# Swapping side chains on a minibinder for dihydroorotate dehydrogenase

The starting design was a 94-residue minibinder, modelled with a helix, a loop and a strand against dihydroorotate dehydrogenase from Geodermatophilaceae.

Target sequence, possibly one domain of the protein: MSAPGEYEYAPLRIPAGTSRSAAAQLMSMQSDTGGWELARLQLHADGTRKVIMRRRMRLSYLPRPMV

Starting binder: SSIIIRYRDKDGKPVEVEATSKEEALRAAVEAVKEAKPGQSIRLRSDDPKLKRTMVSVVNAALFLGAHNPGWTYDVESYDKDGNFVIEIKVKPQ

Computed backbone of the complex, before any changes:
């Protein structure tokens, strides 16, 4: 499918006690600001959530001049 | 335009929902995540490219609102097929 260089992956751990709605809101912020999408979610017995986020690496990601 | 959500209910029977709003899509996706068991998948698709970000947002929210089984893994893949953008959630035991 995709080669490793086509996606950037980032792990994230959401602590136990974080509400479902707070977790959803946090992930919405990551999607809105960085283009991150959820690749994997695992809920653990202690209430923590292990998350892997990913986003496509762009050919046009070279630094741009400040304006 | 619409998002088609396909999953299996608690009895293992296929369900297909046509959602014409983000709210309908989220409601259906949350139900799909709650119902899904290891070995099953949930599929969202749309032929409207303007809905791609909405679909990603719906999937992200639905997983956190609907997933409640410790040890299960929800793997998310997306791809284009037959003029549709598709997001597939695969449920695995771990």

The binder's fourth strand paired with a target strand, its Tyr74 and Val76 forming backbone hydrogen bonds with target Leu41 and Ala39. Between them, binder Asp75 made a salt bridge with target Arg40. On the binder's second helix, Leu63 rested against target Leu38, while Phe64 occupied a largely hydrophobic patch that included target Ile14, Ala23, Ala24 and Met27. The connecting loop reached target Arg20, Leu43 and Ala45.

All structures and binding effects here were computed by a model, not measured. Each variant was built from and compared with the incumbent, the best design up to that point.

## 1. R53K

The swap R53K, on the second helix, left predicted binding about the same. Binder Arg53 had only grazed target Ser31 and Asp32, and lysine kept the positive charge while brushing Ser31 alone. The starting design remained the incumbent.

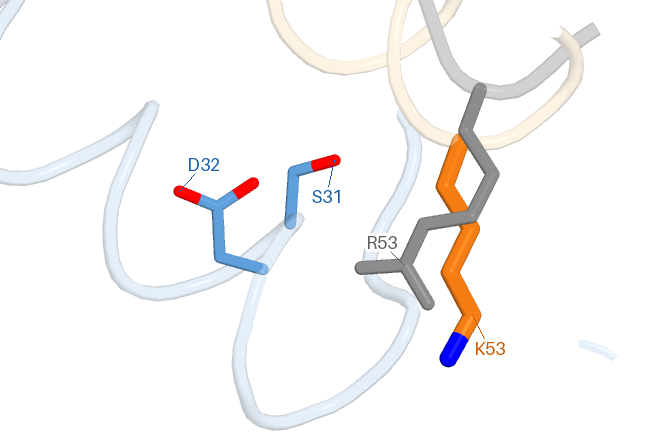
R53K near target Ser31 and Asp32, with the old side chain gray, the new one orange and target residues blue. Here and below, any dashes link polar atoms that lie close in one sampled model; the text goes by what most predictions agree on, which may be fewer bonds.

## 2. N69M

The predicted effect of N69M was neutral, and it was not kept. Asparagine and methionine both merely skimmed target Leu43 from the loop, so the more hydrophobic side chain apparently found little to cover. Elsewhere, binder Ser78 gained a hydrogen bond to target Tyr7.

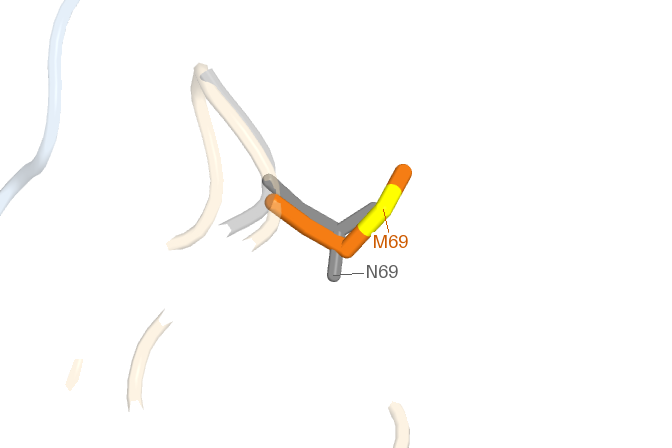
N69M, with no target residue near enough to draw.

## 3. W72V

W72V was expected neither to help nor to hurt, and was set aside. Large or small, this loop residue made only glancing contact with target Leu41, Gln42 and Leu43, suggesting that the tryptophan ring contributed little to the interface.

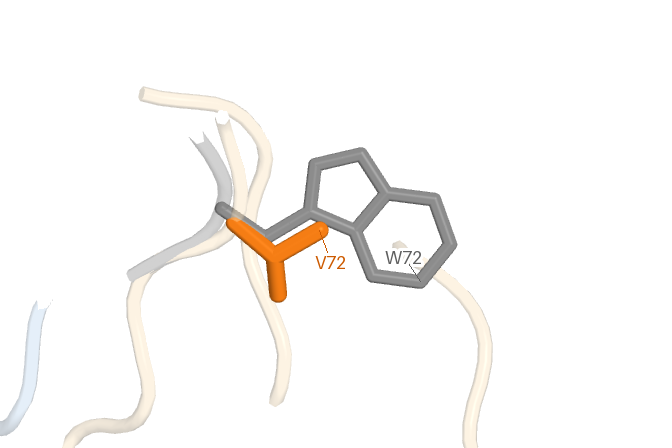
W72V, with no target residue within drawing range.

## 4. L63Y and G71I

Together, L63Y and G71I were predicted to weaken binding greatly and were discarded. Binder Leu63 had lain against target Leu38, and binder Gly71 had shared a backbone hydrogen bond with target Leu43. The variant could not be placed reliably, so its contacts were unknown. Tyrosine may have crowded the helix face, or isoleucine may have resisted a loop shape that glycine allowed.

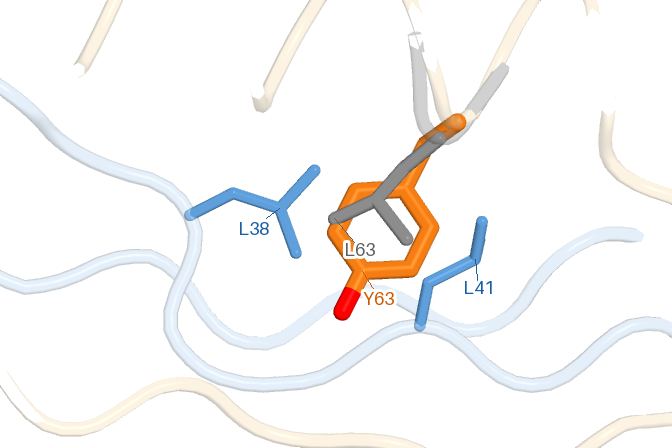
L63Y laid onto the earlier design's pose, beside target Leu38 and Leu41.

## 5. G66E and A67S

The pair G66E and A67S had a negative predicted effect and was dropped. Binder Gly66 had brushed target Arg20, to which the backbone of binder Ala67 was hydrogen-bonded. Glu66 found no lasting partner, and Ser67 only grazed target Leu41, Leu43 and Arg49. Binder Phe64 and Leu65 also lost their hold on that arginine, which plausibly explained the decline, though neither swap could be singled out.

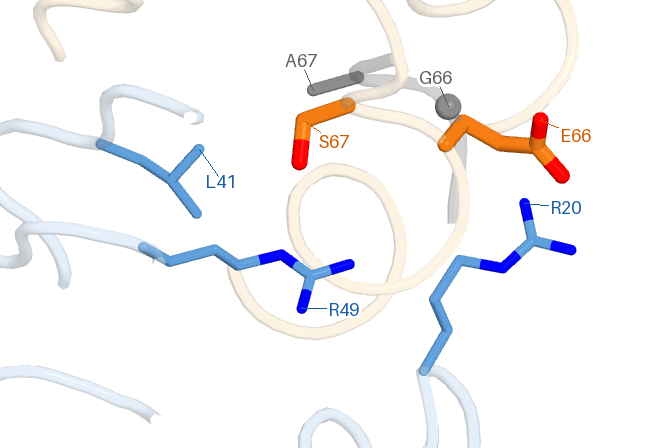
G66E and A67S with target Arg20, Leu41 and Arg49.

## 6. V76Y

V76Y, on the fourth strand, was predicted to diminish binding, so valine stayed. Tyrosine preserved the packing with target Leu38 and Ala39 and the strand pairing, and added a hydrogen bond to target Glu37. However, the backbone hydrogen bond to target Arg54 gave way to packing. The extra contacts may not have repaid the cost of accommodating a ring.

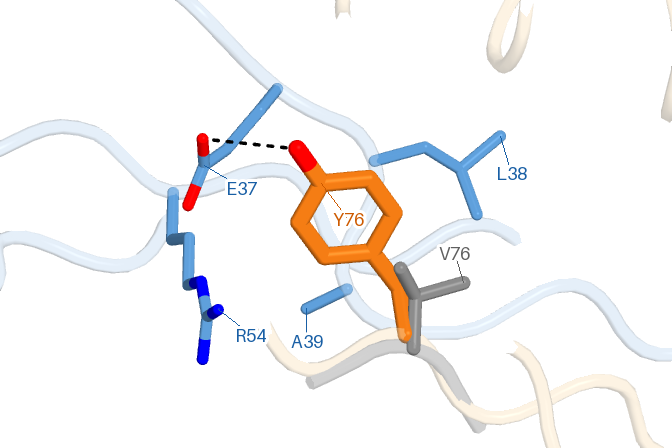
V76Y among target Glu37, Leu38, Ala39 and Arg54.

## 7. V76W

V76W was expected to hurt binding severely and was rejected. Valine had fitted against target Leu38 and Ala39, whereas the tryptophan variant had no dependable placement. Taken with the tyrosine result, this suggested limited room beside the paired strands.

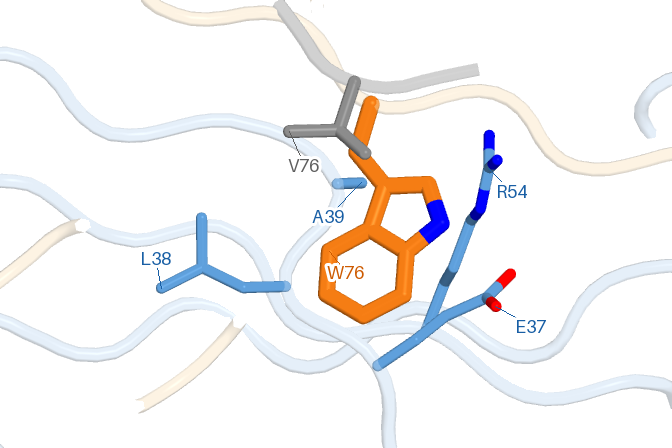
V76W with target Glu37, Leu38, Ala39 and Arg54.

## 8. V56Q and V76W

Combining V56Q with V76W gave a strongly negative predicted effect, and the incumbent stood. Binder Val56 had leaned on target Glu37 from the helix, but the new arrangement was too uncertain to interpret. Since V76W alone had been very damaging, little could be learned about glutamine except that it provided no rescue.

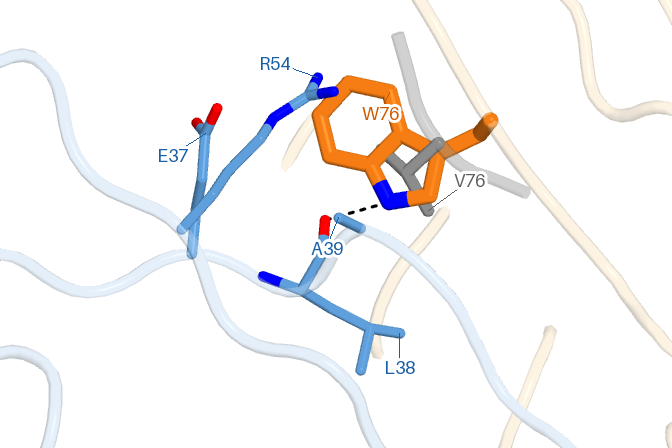
The V76W swap of this pair, beside target Glu37, Leu38, Ala39 and Arg54.

## 9. L63F

L63F was predicted to weaken binding and was not adopted. Phenylalanine retained leucine's contact with target Leu38 and also reached target Leu41. Its helix neighbours lost ground, however: binder Phe64 came off target Leu38, and binder Leu65 off target Arg20. The ring may have made room for itself at their expense.

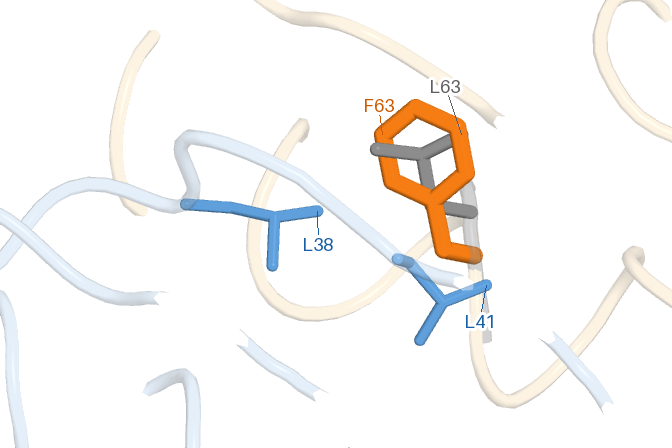
L63F against target Leu38 and Leu41.

## 10. Y74G

Y74G made no appreciable difference to predicted binding, so tyrosine remained. This strand position bonded to target Leu41 through its backbone, which glycine could also do. Binder Leu63 and Trp72 gained packing against that leucine, perhaps compensating for the missing ring, while binder Thr73 lost its hydrogen bond to target Gln42.

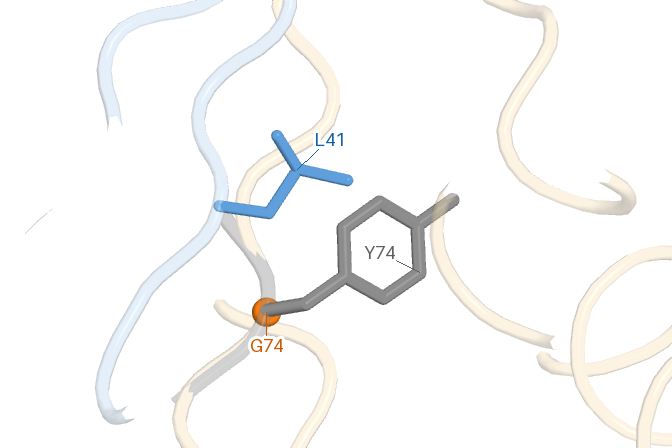
Y74G opposite target Leu41.

## 11. L65Q and W72Y

The joint predicted effect of L65Q and W72Y was neutral, and neither was retained. Binder Leu65 had pressed against target Arg20, whereas glutamine only skimmed Arg20 and Ala24. In the loop, tyrosine stayed as loosely engaged as tryptophan had been.

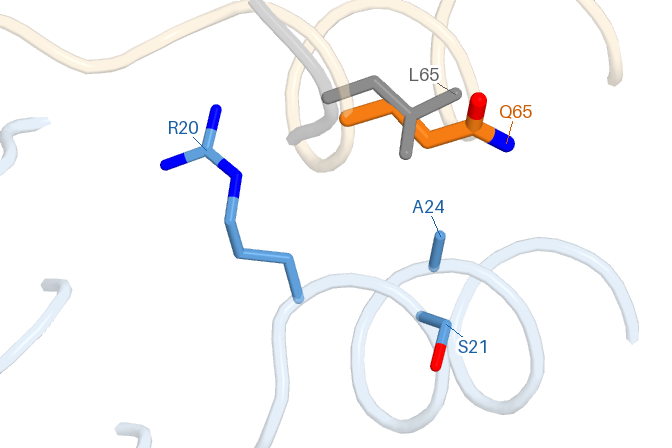
L65Q near target Arg20, Ser21 and Ala24.

## 12. T73I

T73I was predicted to strengthen binding, and this variant became the incumbent. On the fourth strand, threonine had touched target Arg40 and hydrogen-bonded to target Gln42. Isoleucine packed against both, and Gln42 found a new hydrogen bond with the backbone of binder Gly71. Arginine and glutamine carry their polar tips on hydrocarbon stems, which probably suited a nonpolar neighbour.

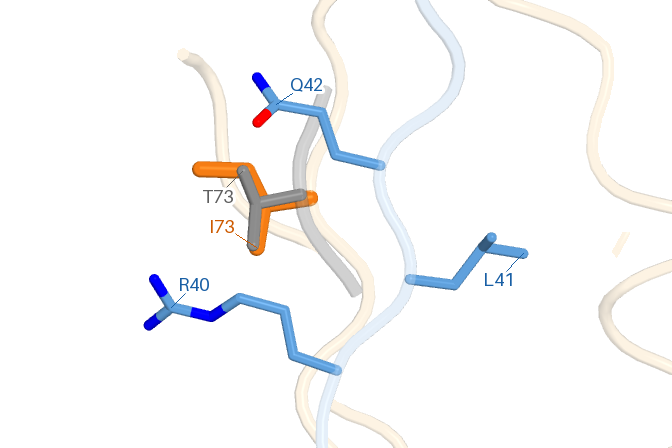
T73I beside target Arg40, Leu41 and Gln42.

## 13. F64M and S78T

F64M with S78T was predicted to boost binding, and both joined T73I in the incumbent. Binder Met64 covered less of the target than phenylalanine had, but still met Ala23, Ala24, Met27 and Leu41 and kept the backbone bond to Arg20. Binder Leu65 added its own backbone bond to that arginine.

On the binder's strand, Ser78 had scarcely reached target Glu37 and Arg54, whereas Thr78 hydrogen-bonded to target Tyr7. Methionine's flexibility, the threonine contact or both could have been responsible, as neither swap was tested alone.

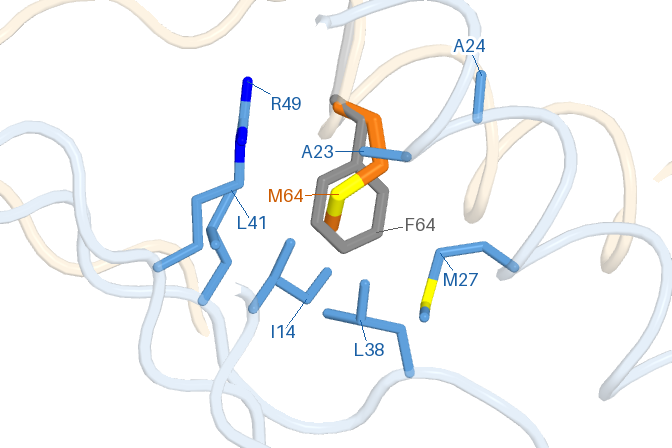
F64M amid target Ile14, Ala23, Ala24, Met27, Leu38, Leu41 and Arg49.

## 14. R43V

Predicted binding was essentially unchanged by R43V, which was left out. This position on the binder's third strand had no persistent contact with the target as either arginine or valine.

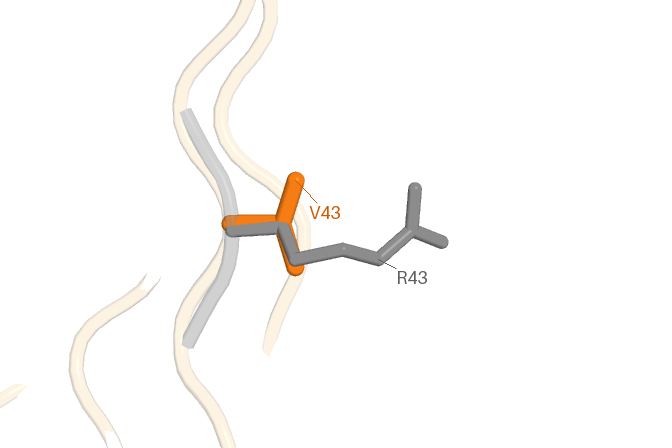
R43V, with no target residue close enough to show.

## 15. A67W and H68V

The loop swaps A67W and H68V had a neutral predicted effect and were not carried forward. Binder Trp67 lay against target Arg20 in place of alanine's backbone hydrogen bond, and Val68 lost histidine's faint contacts. Binder Met64 and Pro70 gained some contacts and lost others, so the changes may have cancelled out.

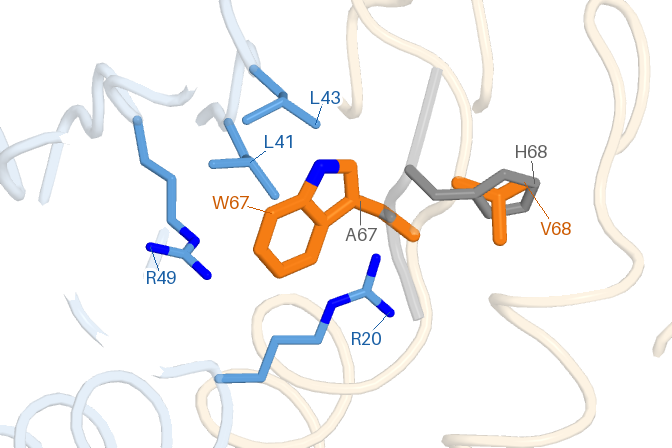
A67W and H68V with target Arg20, Leu41, Leu43 and Arg49.

## 16. L63F

Applied to the incumbent carrying Met64, L63F was predicted to diminish binding sharply and was discarded. Leucine by now touched both target Leu38 and Leu41, as did phenylalanine, and binder Met64 even gained packing with target Ile14 and Arg49. The contacts did not explain the loss, though it agreed with the earlier results for rings at this position.

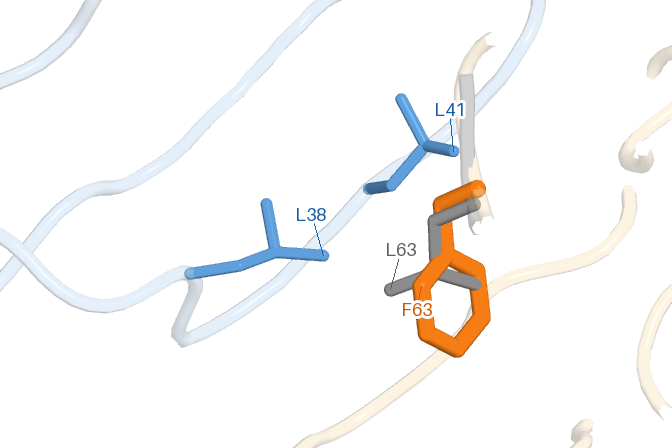
L63F next to target Leu38 and Leu41.

## 17. N60S

N60S was expected to help binding and entered the incumbent. On the second helix, Asn60 had touched target Met27 and hydrogen-bonded to the backbone of target Trp36 and Leu38. Serine gave up those bonds and nestled against Met27 and Leu38. Binder Met64 also reached target Ile14, while binder Leu65 left target Ala24. A smaller side chain may have let the helix settle more comfortably.

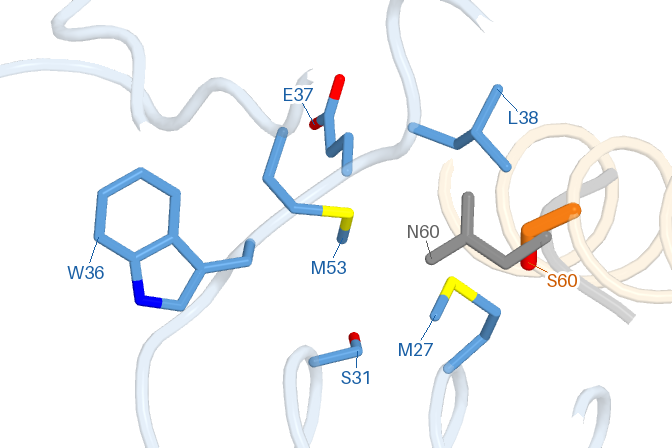
N60S surrounded by target Met27, Ser31, Trp36, Glu37, Leu38 and Met53.

## The resulting design

The best design combined N60S, F64M, T73I and S78T, and its predicted effect relative to the start was strongly positive. Its interface was modelled with confidence, although the bond from binder Thr78 to target Tyr7 was no longer among its main contacts.

Final binder: SSIIIRYRDKDGKPVEVEATSKEEALRAAVEAVKEAKPGQSIRLRSDDPKLKRTMVSVVSAALMLGAHNPGWIYDVETYDKDGNFVIEIKVKPQ

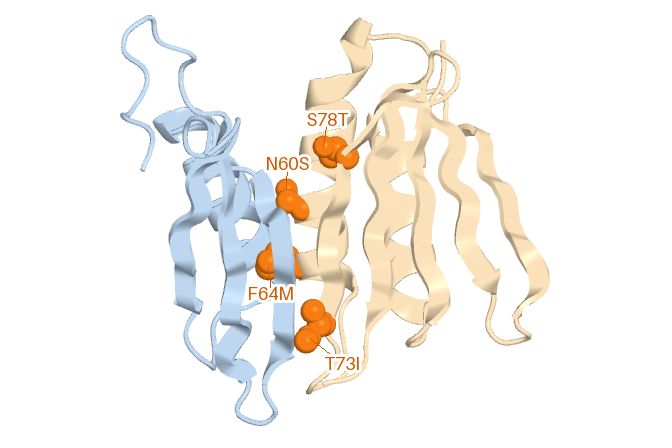
The final complex, with the target pale blue, the binder pale orange and the changed side chains as orange spheres.

## What this target wants from a binder

The predictions favored a binder strand paired with target Ala39 and Leu41. Along it, they preferred compact valine at position 76 and nonpolar isoleucine at 73, against target Arg40 and Gln42. Position 74 seemed to need mainly its backbone. Binder Asp75 retained its salt bridge to target Arg40, but was never varied.

On the binder's helix, they favored small serine at 60 and leucine at 63 against target Leu38. Methionine at 64 covered the patch around target Met27, although its benefit was seen only alongside threonine at 78. Backbone hydrogen bonds from the helix end and loop to target Arg20 and Leu43 completed the interface.

The swaps tried at binder positions 43, 53, 65, 68, 69 and 72 brought no predicted gain. The predictions argued against aromatic rings at 63 and 76, and against G66E with A67S, which loosened the hold on target Arg20. Replacing binder Gly71 remained suspect, but was tested only together with a ring at 63.